# Side chains at the interface of a DUF6597 minibinder

The target is a DUF6597 domain-containing transcriptional factor from Lachnospiraceae.

Target sequence: MNITRYATKNECLIPWVKFFWHIEAANADIHYKLLPTDCIDVILNLADDVVYETECNKIIAPPFHINGLRSKYSFIHQEKTIRIFGISFYPHGLYPFVHKSLKEVQNKVVDLNGLSYSLGASCIIQI

Starting binder sequence: MYEEFLRNMEELFASSDNEALRSPEGRGKFRRFFEVVRERAEAWRENGRKLSPEERREFIEKSEEAFRPFLDFLRAAGFEFERN

This is the structural model for those sequences.
Amino acid sequence: MNITRYATKNECLIPWVKFFWHIEAANADIHYKLLPTDCIDVILNLADDVVYETECNKIIAPPFHINGLRSKYSFIHQEKTIRIFGISFYPHGLYPFVHKSLKEVQNKVVDLNGLSYSLGASCIIQI
Amino acid sequence: MYEEFLRNMEELFASSDNEALRSPEGRGKFRRFFEVVRERAEAWRENGRKLSPEERREFIEKSEEAFRPFLDFLRAAGFEFERN
């Protein structure tokens, strides 16, 4: 799996965007741990679906979504063709582009076309 | 929320001192790339996240055709490539 990152020197982007990145692979069968992050990511999925999994739930991620800051780890499952482009924003950097606060997206997968999905919150309520 | 995100990104690009970010050609590559993903996201939502084998192949092909020019645009706009 090849990860490519792009740092920007553009003054208009530097205050908000940490870096752009993309991942590509063929014939994948990947399961890995996603640790808590210090970035809010906007994800553009250009190929097969990505699945986020916690102890409590499993989300098939929308092709165009926001990953908010996460307080706990989760697992990522990716199969077949992987082609993902991402924009990693500083935590304060997303607001000028989408009127969502850190709190509104924290521990969520937010569909840019309307729906949001909570990660990890359901695990806390496992009684 | 897509329209807001795209509009604000395009406004930022249009206000940049960087000629590549302002250029109509570069803006076209940016817009086409995001539109391909938007179209998939709309279809994904309508069809319960599933594509037929033919629709999947068409999407992967279309996304490749939009993706490569978009990466060229980023490089032309001064985004530096890093490897790890």
């Amino acid at each position: 799996m090849n990860i490519t990152r792009y740092a920007t020197k553009n003054e208009c982007l530097i205050p908000w965007v940490k870096f752009f990145w993309h991942i590509e692979a063929a014939n994948a069968d990947i399961h890995y741990k996603l640790l808590p992050t210090d970035c809010i990511d906007v994800i553009l999925n250009l190929a097969d679906d990505v699945v986020y999994e916690t102890e409590c739930n499993k989300i098939i991620a929308p092709p165009f979504h926001i990953n908010g800051l996460r307080s706990k780890y989760s697992f990522i499952h990716q199969e077949k063709t992987i082609r993902i482009f991402g924009i990693s924003f500083y935590p304060h950097g997303l607001y000028p582009f989408v009127h969502k606060s850190l709190k509104e997206v924290q521990n969520k997968v937010v569909d840019l076309n309307g729906l949001s999905y909570s990660l990890g919150a359901s695990c806390i309520i496992q009684i | 929320m897509y329209e807001e995100f795209l509009r604000n990104m395009e406004e930022l690009f249009a206000s940049s001192d960087n000629e590549a970010l302002r250029s109509p050609e570069g803006r076209g590559k940016f817009r086409r790339f995001f539109e391909v993903v938007r179209e998939r996201a709309e279809a994904w939502r309508e069809n319960g996240r599933k594509l037929s084998p033919e629709e999947r192949r068409e999407f992967i092909e279309k996304s490749e055709e939009a993706f490569r020019p978009f990466l060229d645009f980023l490089r032309a706009a001064g985004f530096e490539f890093e490897r790890n």

Every structure and change in binding described here is a computational prediction, not an experimental observation.

## The helices and the terminal strand

Trial 1. What happens when I60F puts an aromatic ring on the binder's third helix?

Result: The variant is predicted to bind more weakly than the starting design, which remains the baseline. Binder Ile60 rests against target Ala47 and Thr81, and its backbone hydrogen-bonds to target Arg83. Phenylalanine keeps Ala47 and reaches target Leu46 but loses Thr81 and Arg83, suggesting that the ring fits awkwardly.

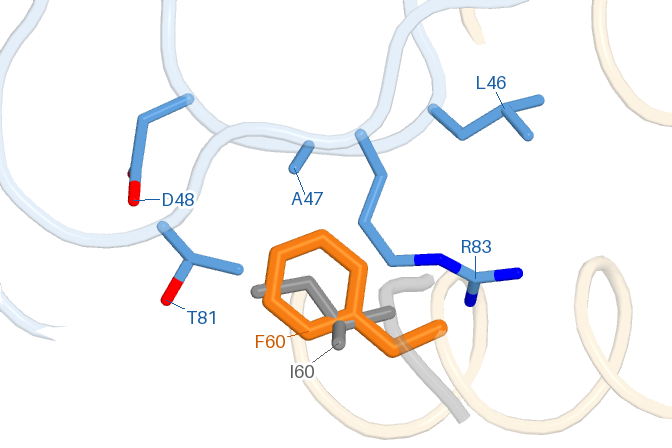
I60F, with the old side chain gray, the new one orange, and target Leu46, Ala47, Asp48, Thr81 and Arg83 blue. Here and below, any dashes link polar atoms that lie close in one sampled model; the description keeps to bonds found in a majority of the models.

Trial 2. How does N8D, turning an amide into an acid, affect the first helix?

Result: Predicted binding is far worse. Binder Asn8 hydrogen-bonds to the backbone of target Pro96 and Phe97. Aspartate cannot donate hydrogen bonds to backbone carbonyls, a plausible cause, although the variant cannot be placed reliably on the target.

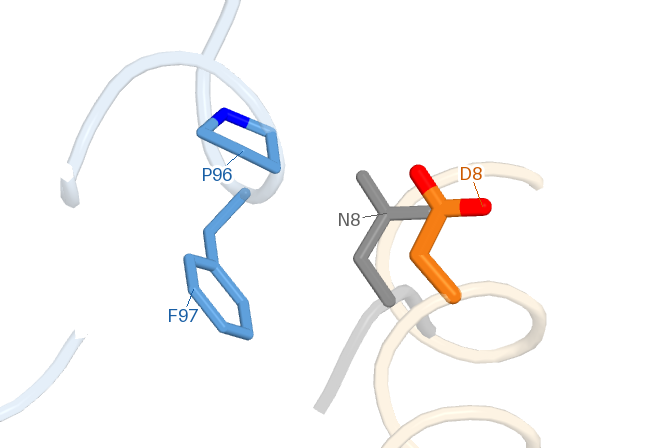
N8D, overlaid on the baseline pose beside target Pro96 and Phe97.

Trial 3. What does adding a hydroxyl through F81Y do on the binder's strand?

Result: The mutation is predicted to be harmless, though no improvement, and the baseline stands. Either ring lies against target Thr4 and Tyr6, and the hydroxyl finds no new partner.

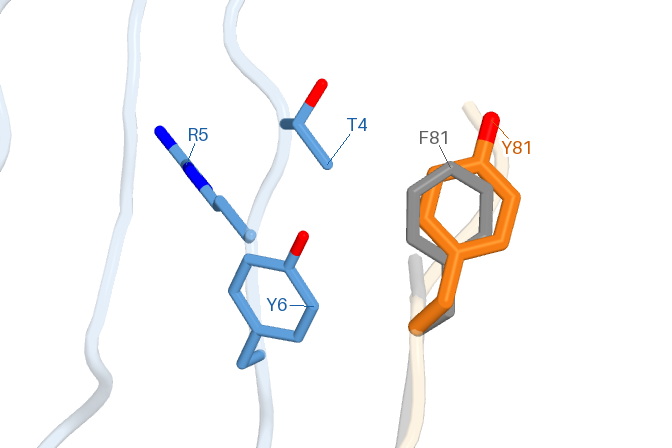
F81Y beside target Thr4, Arg5 and Tyr6.

Trial 4. What if F34R brings a positive charge to the second helix?

Result: This design is predicted to bind worse. Binder Phe34 meets target Leu44 and Phe64, whereas arginine makes no lasting contact. That hydrophobic patch presumably offers little to a charged group.

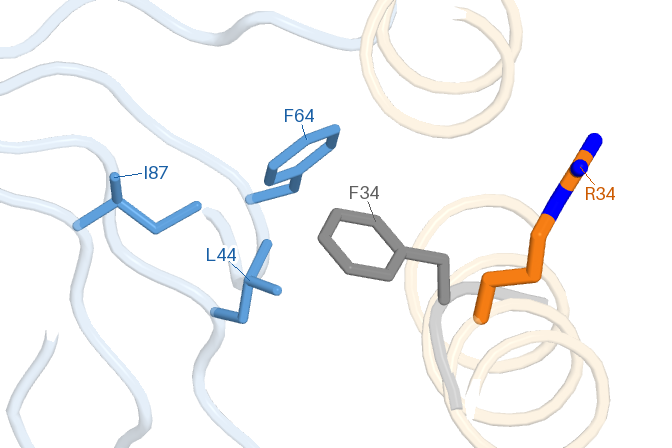
F34R near target Leu44, Phe64 and Ile87.

Trial 5. How does the binder fare with M9K in the first helix and E80D on the strand?

Result: The pair is predicted to be very harmful. In the baseline, binder Met9 touches target Phe97, while binder Glu80 pairs with the backbone of target Ala7 and forms a salt bridge with target Lys9. The variant has no trustworthy bound structure, and neither mutation can be singled out.

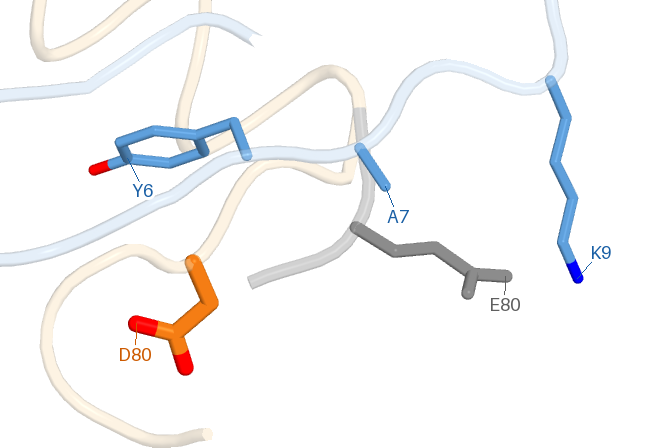
E80D, overlaid on the baseline pose beside target Tyr6, Ala7 and Lys9.

Trial 6. What about M9Q alone, which is polar but uncharged?

Result: Binding is again predicted to be far weaker, with no dependable placement of the binder. Both variants that make position 9 polar fare badly, which suggests that target Phe97 needs a hydrophobic neighbor here.

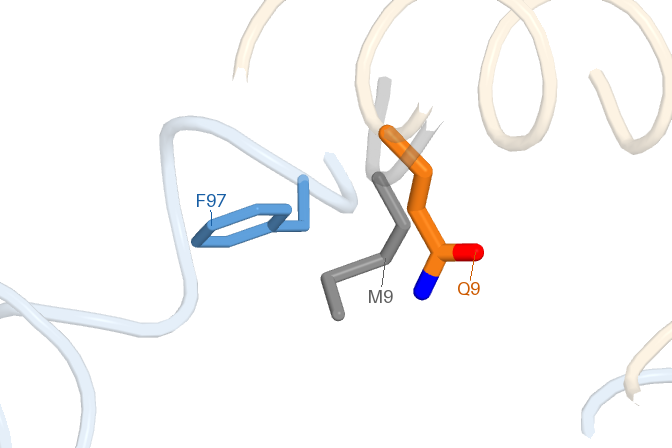
M9Q, overlaid on the baseline pose beside target Phe97.

Trial 7. What follows when R45N puts a short, neutral side chain on the second helix?

Result: The variant is predicted to bind more tightly and becomes the baseline. Binder Arg45 hydrogen-bonds to the backbone of target Asn113; asparagine only grazes that loop. Elsewhere, binder Met1 gains target Gly114 and binder Leu74 gains target Tyr6, while hydrogen bonds to target Arg83 disappear. These mixed changes do not clearly explain the gain.

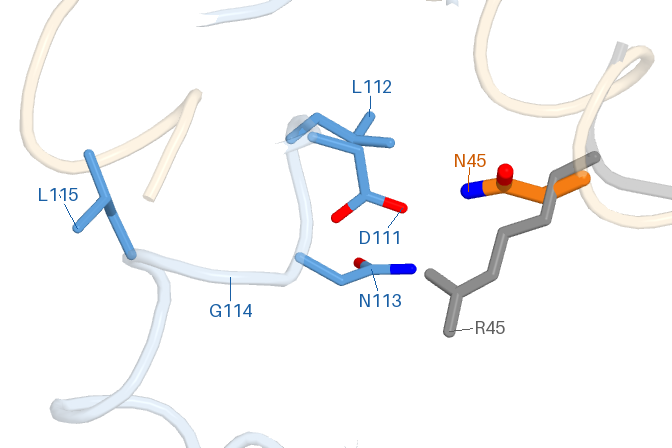
R45N beside target Asp111, Leu112, Asn113 and Gly114.

Trial 8. With Asn45 in the binder, what do I60Q and S63I do together on the third helix?

Result: The pair is predicted to be helpful, and both join R45N in the baseline. Binder Gln60 gives up target Ala47 and Thr81. Binder Ile63 loses serine's hydrogen bond to the backbone of target Leu46 but offers that leucine a larger hydrophobic surface, which may suit it better. Binder Arg40 also gains hydrogen bonds to the backbone of target Asn45 and Ala47, though these appear with the unfavorable I60F too. Neither mutation can take sole credit.

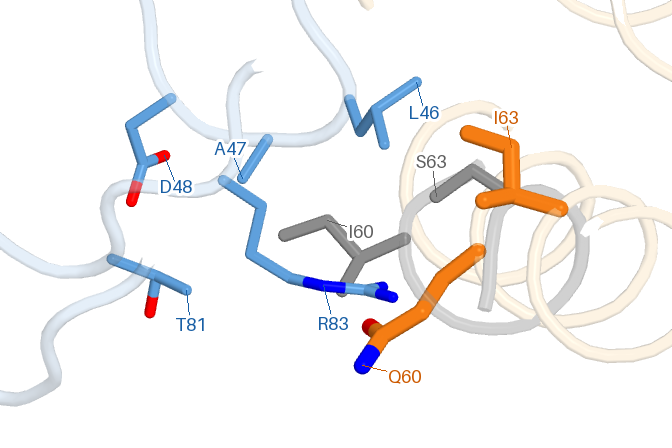
I60Q and S63I near target Leu46, Ala47, Thr81 and Arg83.

## Around target Phe97, Pro63 and the interface edges

Trial 9. How does the first helix respond to the bulkier side chains of E4Y and N8M?

Result: The design is predicted to bind far worse than the new baseline. Both new residues touch target Phe97, but binder Glu4's hydrogen bond to target His99 is gone, as are those from binder Asn8 to the target backbone. Packing apparently cannot replace this polar bonding, although the mutations' separate effects are unknown.

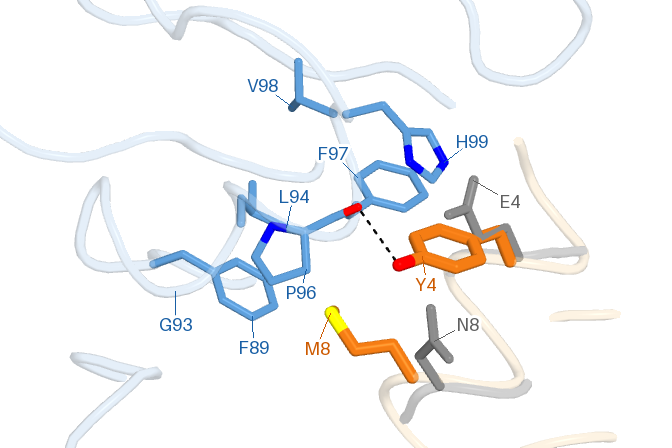
E4Y and N8M among target Phe89, Pro96, Phe97, Val98 and His99.

Trial 10. What comes of removing a charge from the third helix with R56S?

Result: Predicted binding is about the same, so the baseline stays. Binder Arg56 forms a salt bridge with target Asp48, and serine has no stable contact. The bridge seems to add little, perhaps because water competes for both charges.

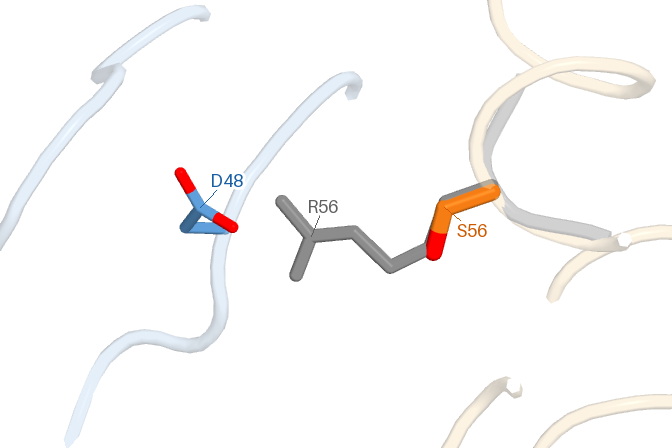
R56S near target Asp48.

Trial 11. What if W44A in the second helix accompanies E64Q in the third?

Result: Together they are predicted to weaken binding greatly. Binder Trp44 spreads over target Ile60, Ala61, Pro62 and Pro63 and hydrogen-bonds to target Asp49; alanine keeps none of this. At binder position 64, a salt bridge to target Arg83 becomes a hydrogen bond. Losing the ring is the larger structural change, but either mutation could contribute.

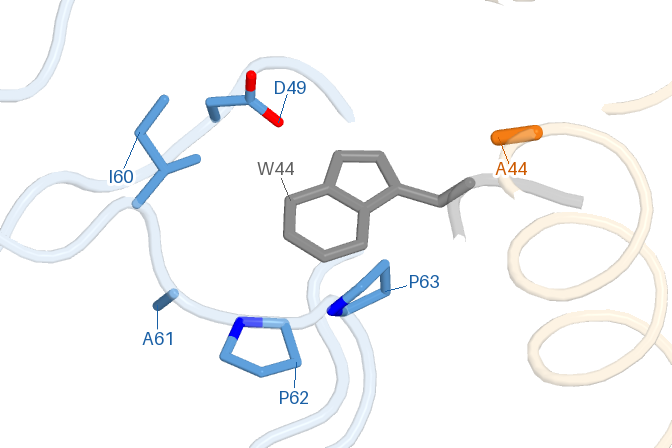
W44A beside target Asp49, Ile60, Ala61, Pro62 and Pro63.

Trial 12. How does trimming a strand side chain with E82A turn out?

Result: It is predicted to be harmless, and the baseline is unchanged. Binder residue 82 bonds to target Arg5 backbone to backbone, which alanine does just as glutamate does.

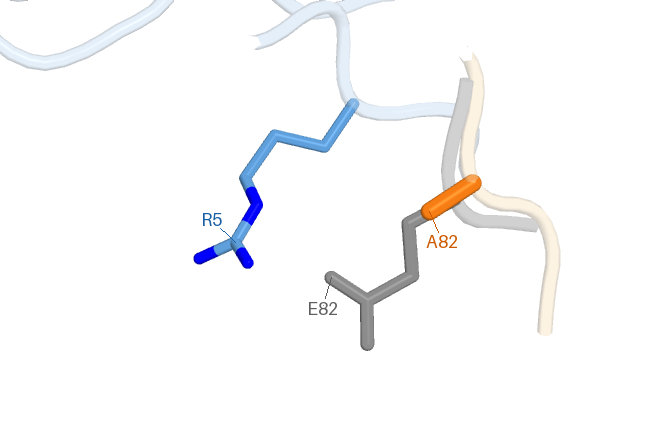
E82A beside target Arg5.

Trial 13. What does extra hydrophobic bulk from A41L do on the second helix?

Result: The variant is predicted to bind far more weakly. Binder Ala41 sits against target Pro63, whereas leucine meets target Leu112 instead, and binder Met1 loses target Ile66 and Val110. The larger side chain may crowd a closely fitted region.

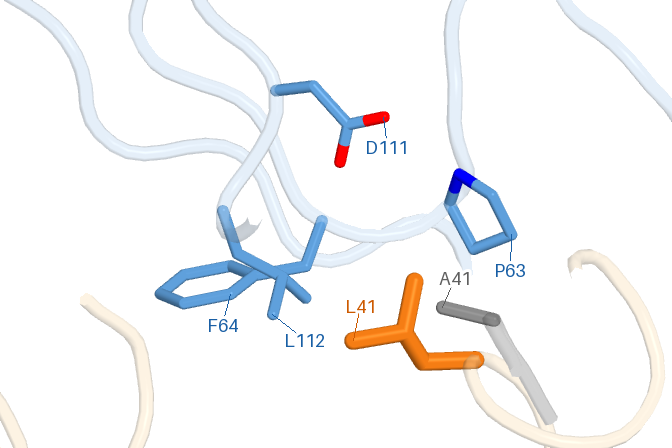
A41L among target Pro63, Phe64, Asp111 and Leu112.

Trial 14. What happens when W44Q, by itself, swaps the binder's indole for an amide?

Result: The mutation is predicted to be harmful. Of tryptophan's target partners, glutamine keeps only Pro63, and binder Arg49 loses its hydrogen bonds to target Ile60 and Tyr117. This isolates position 44 and suggests that a broad ring suits the target's proline-rich loop.

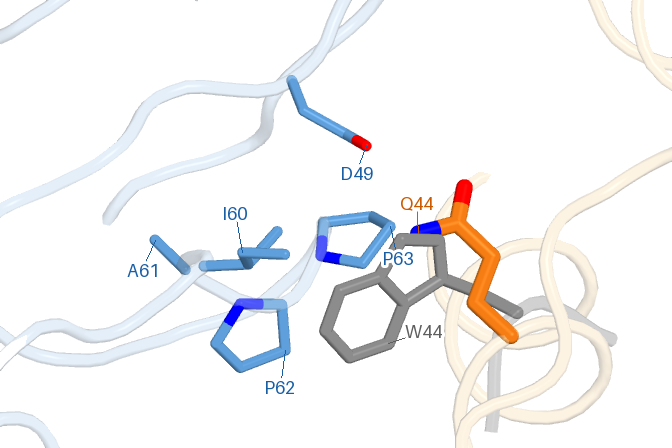
W44Q beside target Asp49, Ile60, Ala61, Pro62 and Pro63.

Trial 15. How does E4D, a shorter acid on the first helix, compare?

Result: Little changes in predicted binding, and the baseline holds. Binder Glu4 touches target Val98 and hydrogen-bonds to target His99, while aspartate merely brushes target Phe97. Those glutamate contacts look dispensable, so their loss probably does not explain trial 9.

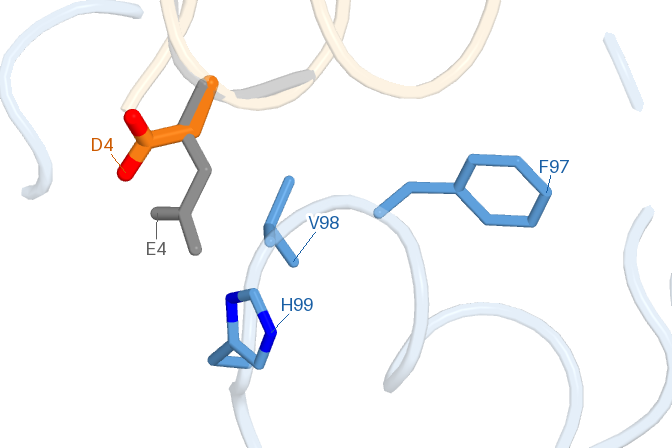
E4D near target Phe97, Val98 and His99.

## Hydrophobic patches and the binder's loops

Trial 16. What if F34L and F81V replace aromatic rings with smaller aliphatic groups?

Result: The pair is predicted to bind about equally well and is not carried forward. Binder Leu34 loses target Leu44 but keeps target Phe64, and binder Val81 still meets target Tyr6. Set beside F34R, this suggests that position 34 needs hydrophobic character more than a ring.

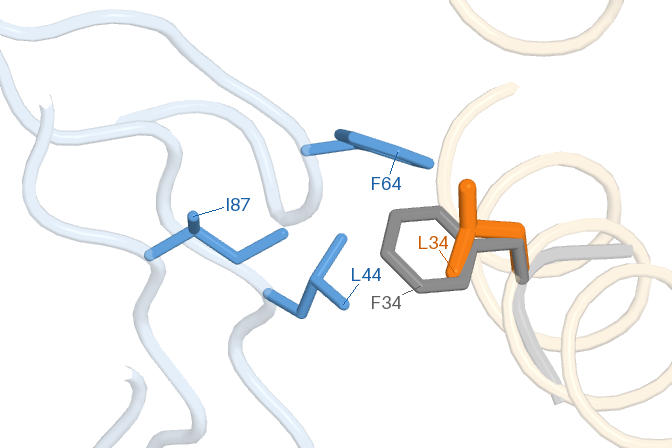
F34L near target Leu44, Phe64 and Ile87.

Trial 17. What is the effect of R40K in the second helix with R49G in the following loop?

Result: Predicted binding holds level, leaving the baseline in place. Binder Lys40 preserves the hydrogen bonds to the backbone of target Asn45 and Ala47. Binder Gly49 loses arginine's bonds to target Ile60 and Tyr117, which appear expendable, at least in this pairing.

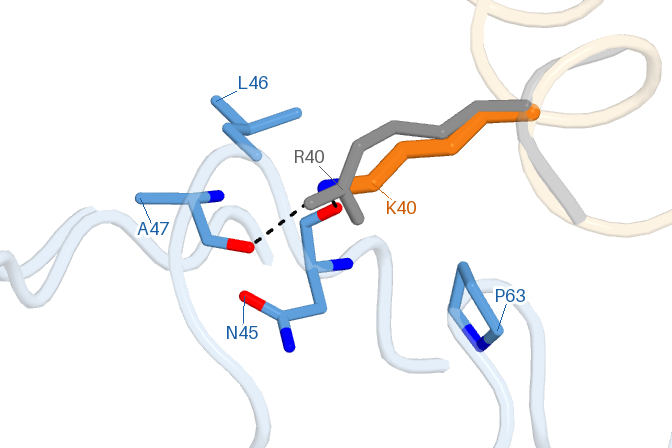
R40K beside target Asn45, Leu46, Ala47 and Pro63.

Trial 18. How do M1F at the binder's amino terminus and F13Y in its first helix fare?

Result: They are predicted to be very harmful together. Binder Phe1 keeps methionine's partners and adds target Lys100 and Asn113, while binder Tyr13 still touches target Leu13. These local contacts do not explain the drop. Binder Asn18 and Leu21 do lose target Asn10, hinting at a wider shift that neither mutation can be assigned alone.

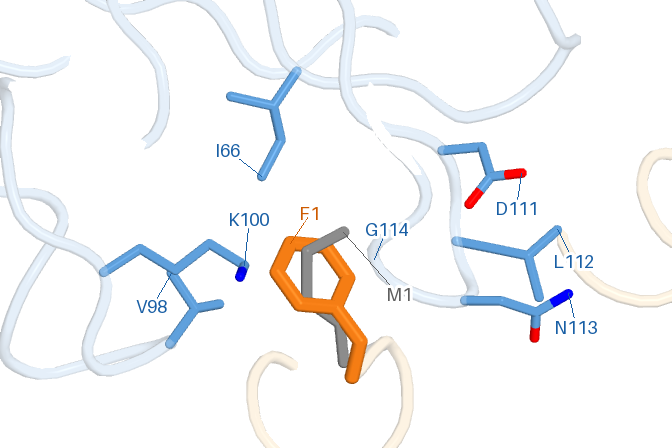
M1F among target Ile66, Val98, Lys100, Leu112 and Asn113.

Trial 19. What happens when F79D places an acid in the loop before the binder's strand?

Result: Far weaker binding is predicted. Binder Phe79 nestles among target Tyr6, Thr8, Leu13 and Phe20. Aspartate instead makes a salt bridge to target Lys9 and a backbone hydrogen bond to target Ala7, which apparently cannot compensate for vacating a largely hydrophobic pocket.

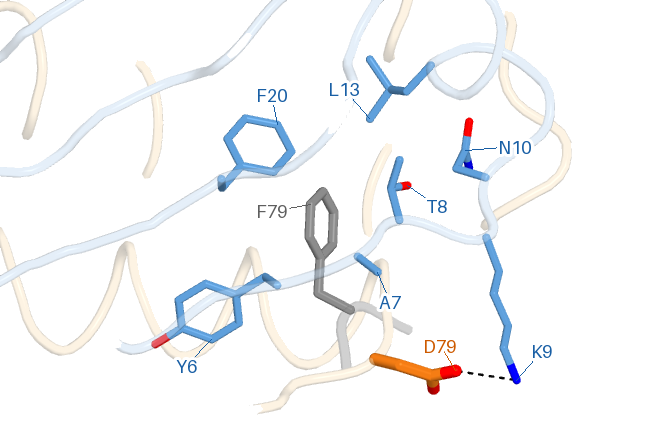
F79D among target Tyr6, Ala7, Thr8, Lys9, Leu13 and Phe20.

## The whole interface

The best design carries R45N, I60Q and S63I. It is predicted to bind far better than the start, with a confidently modelled interface.

Final binder sequence: MYEEFLRNMEELFASSDNEALRSPEGRGKFRRFFEVVRERAEAWNENGRKLSPEERREFQEKIEEAFRPFLDFLRAAGFEFERN

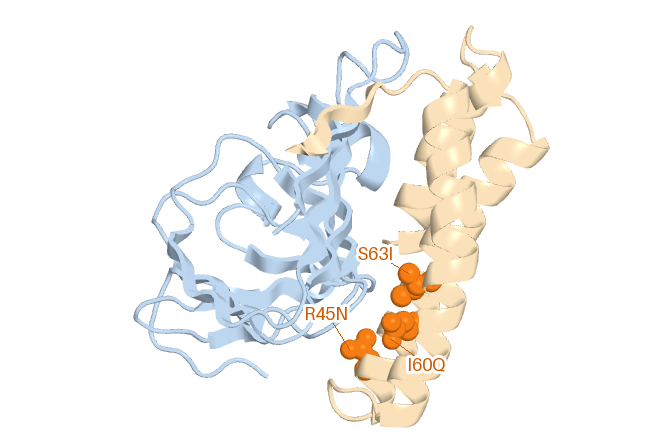
The final complex, with the target pale blue, the binder pale orange and the mutated side chains as orange spheres.

What does this target want from a binder? The predictions favor hydrophobic side chains on its nonpolar patches: binder Phe79 against target Leu13 and Phe20, binder Trp44 across target Pro62 and Pro63, binder Met9 beside target Phe97, and phenylalanine or leucine at binder position 34. They also favor binder Asn8 as a donor to the target backbone, a small residue at 41, asparagine over arginine at 45, and Gln60 with Ile63 as a pair.

The predictions leave room for modest variation at binder positions 4, 40, 49, 56, 81 and 82, even when a salt bridge or hydrogen bond is lost. They argue against polar replacements at 9, 34, 44 and 79, an acid at 8, bulk at 41, and the combination of M1F and F13Y.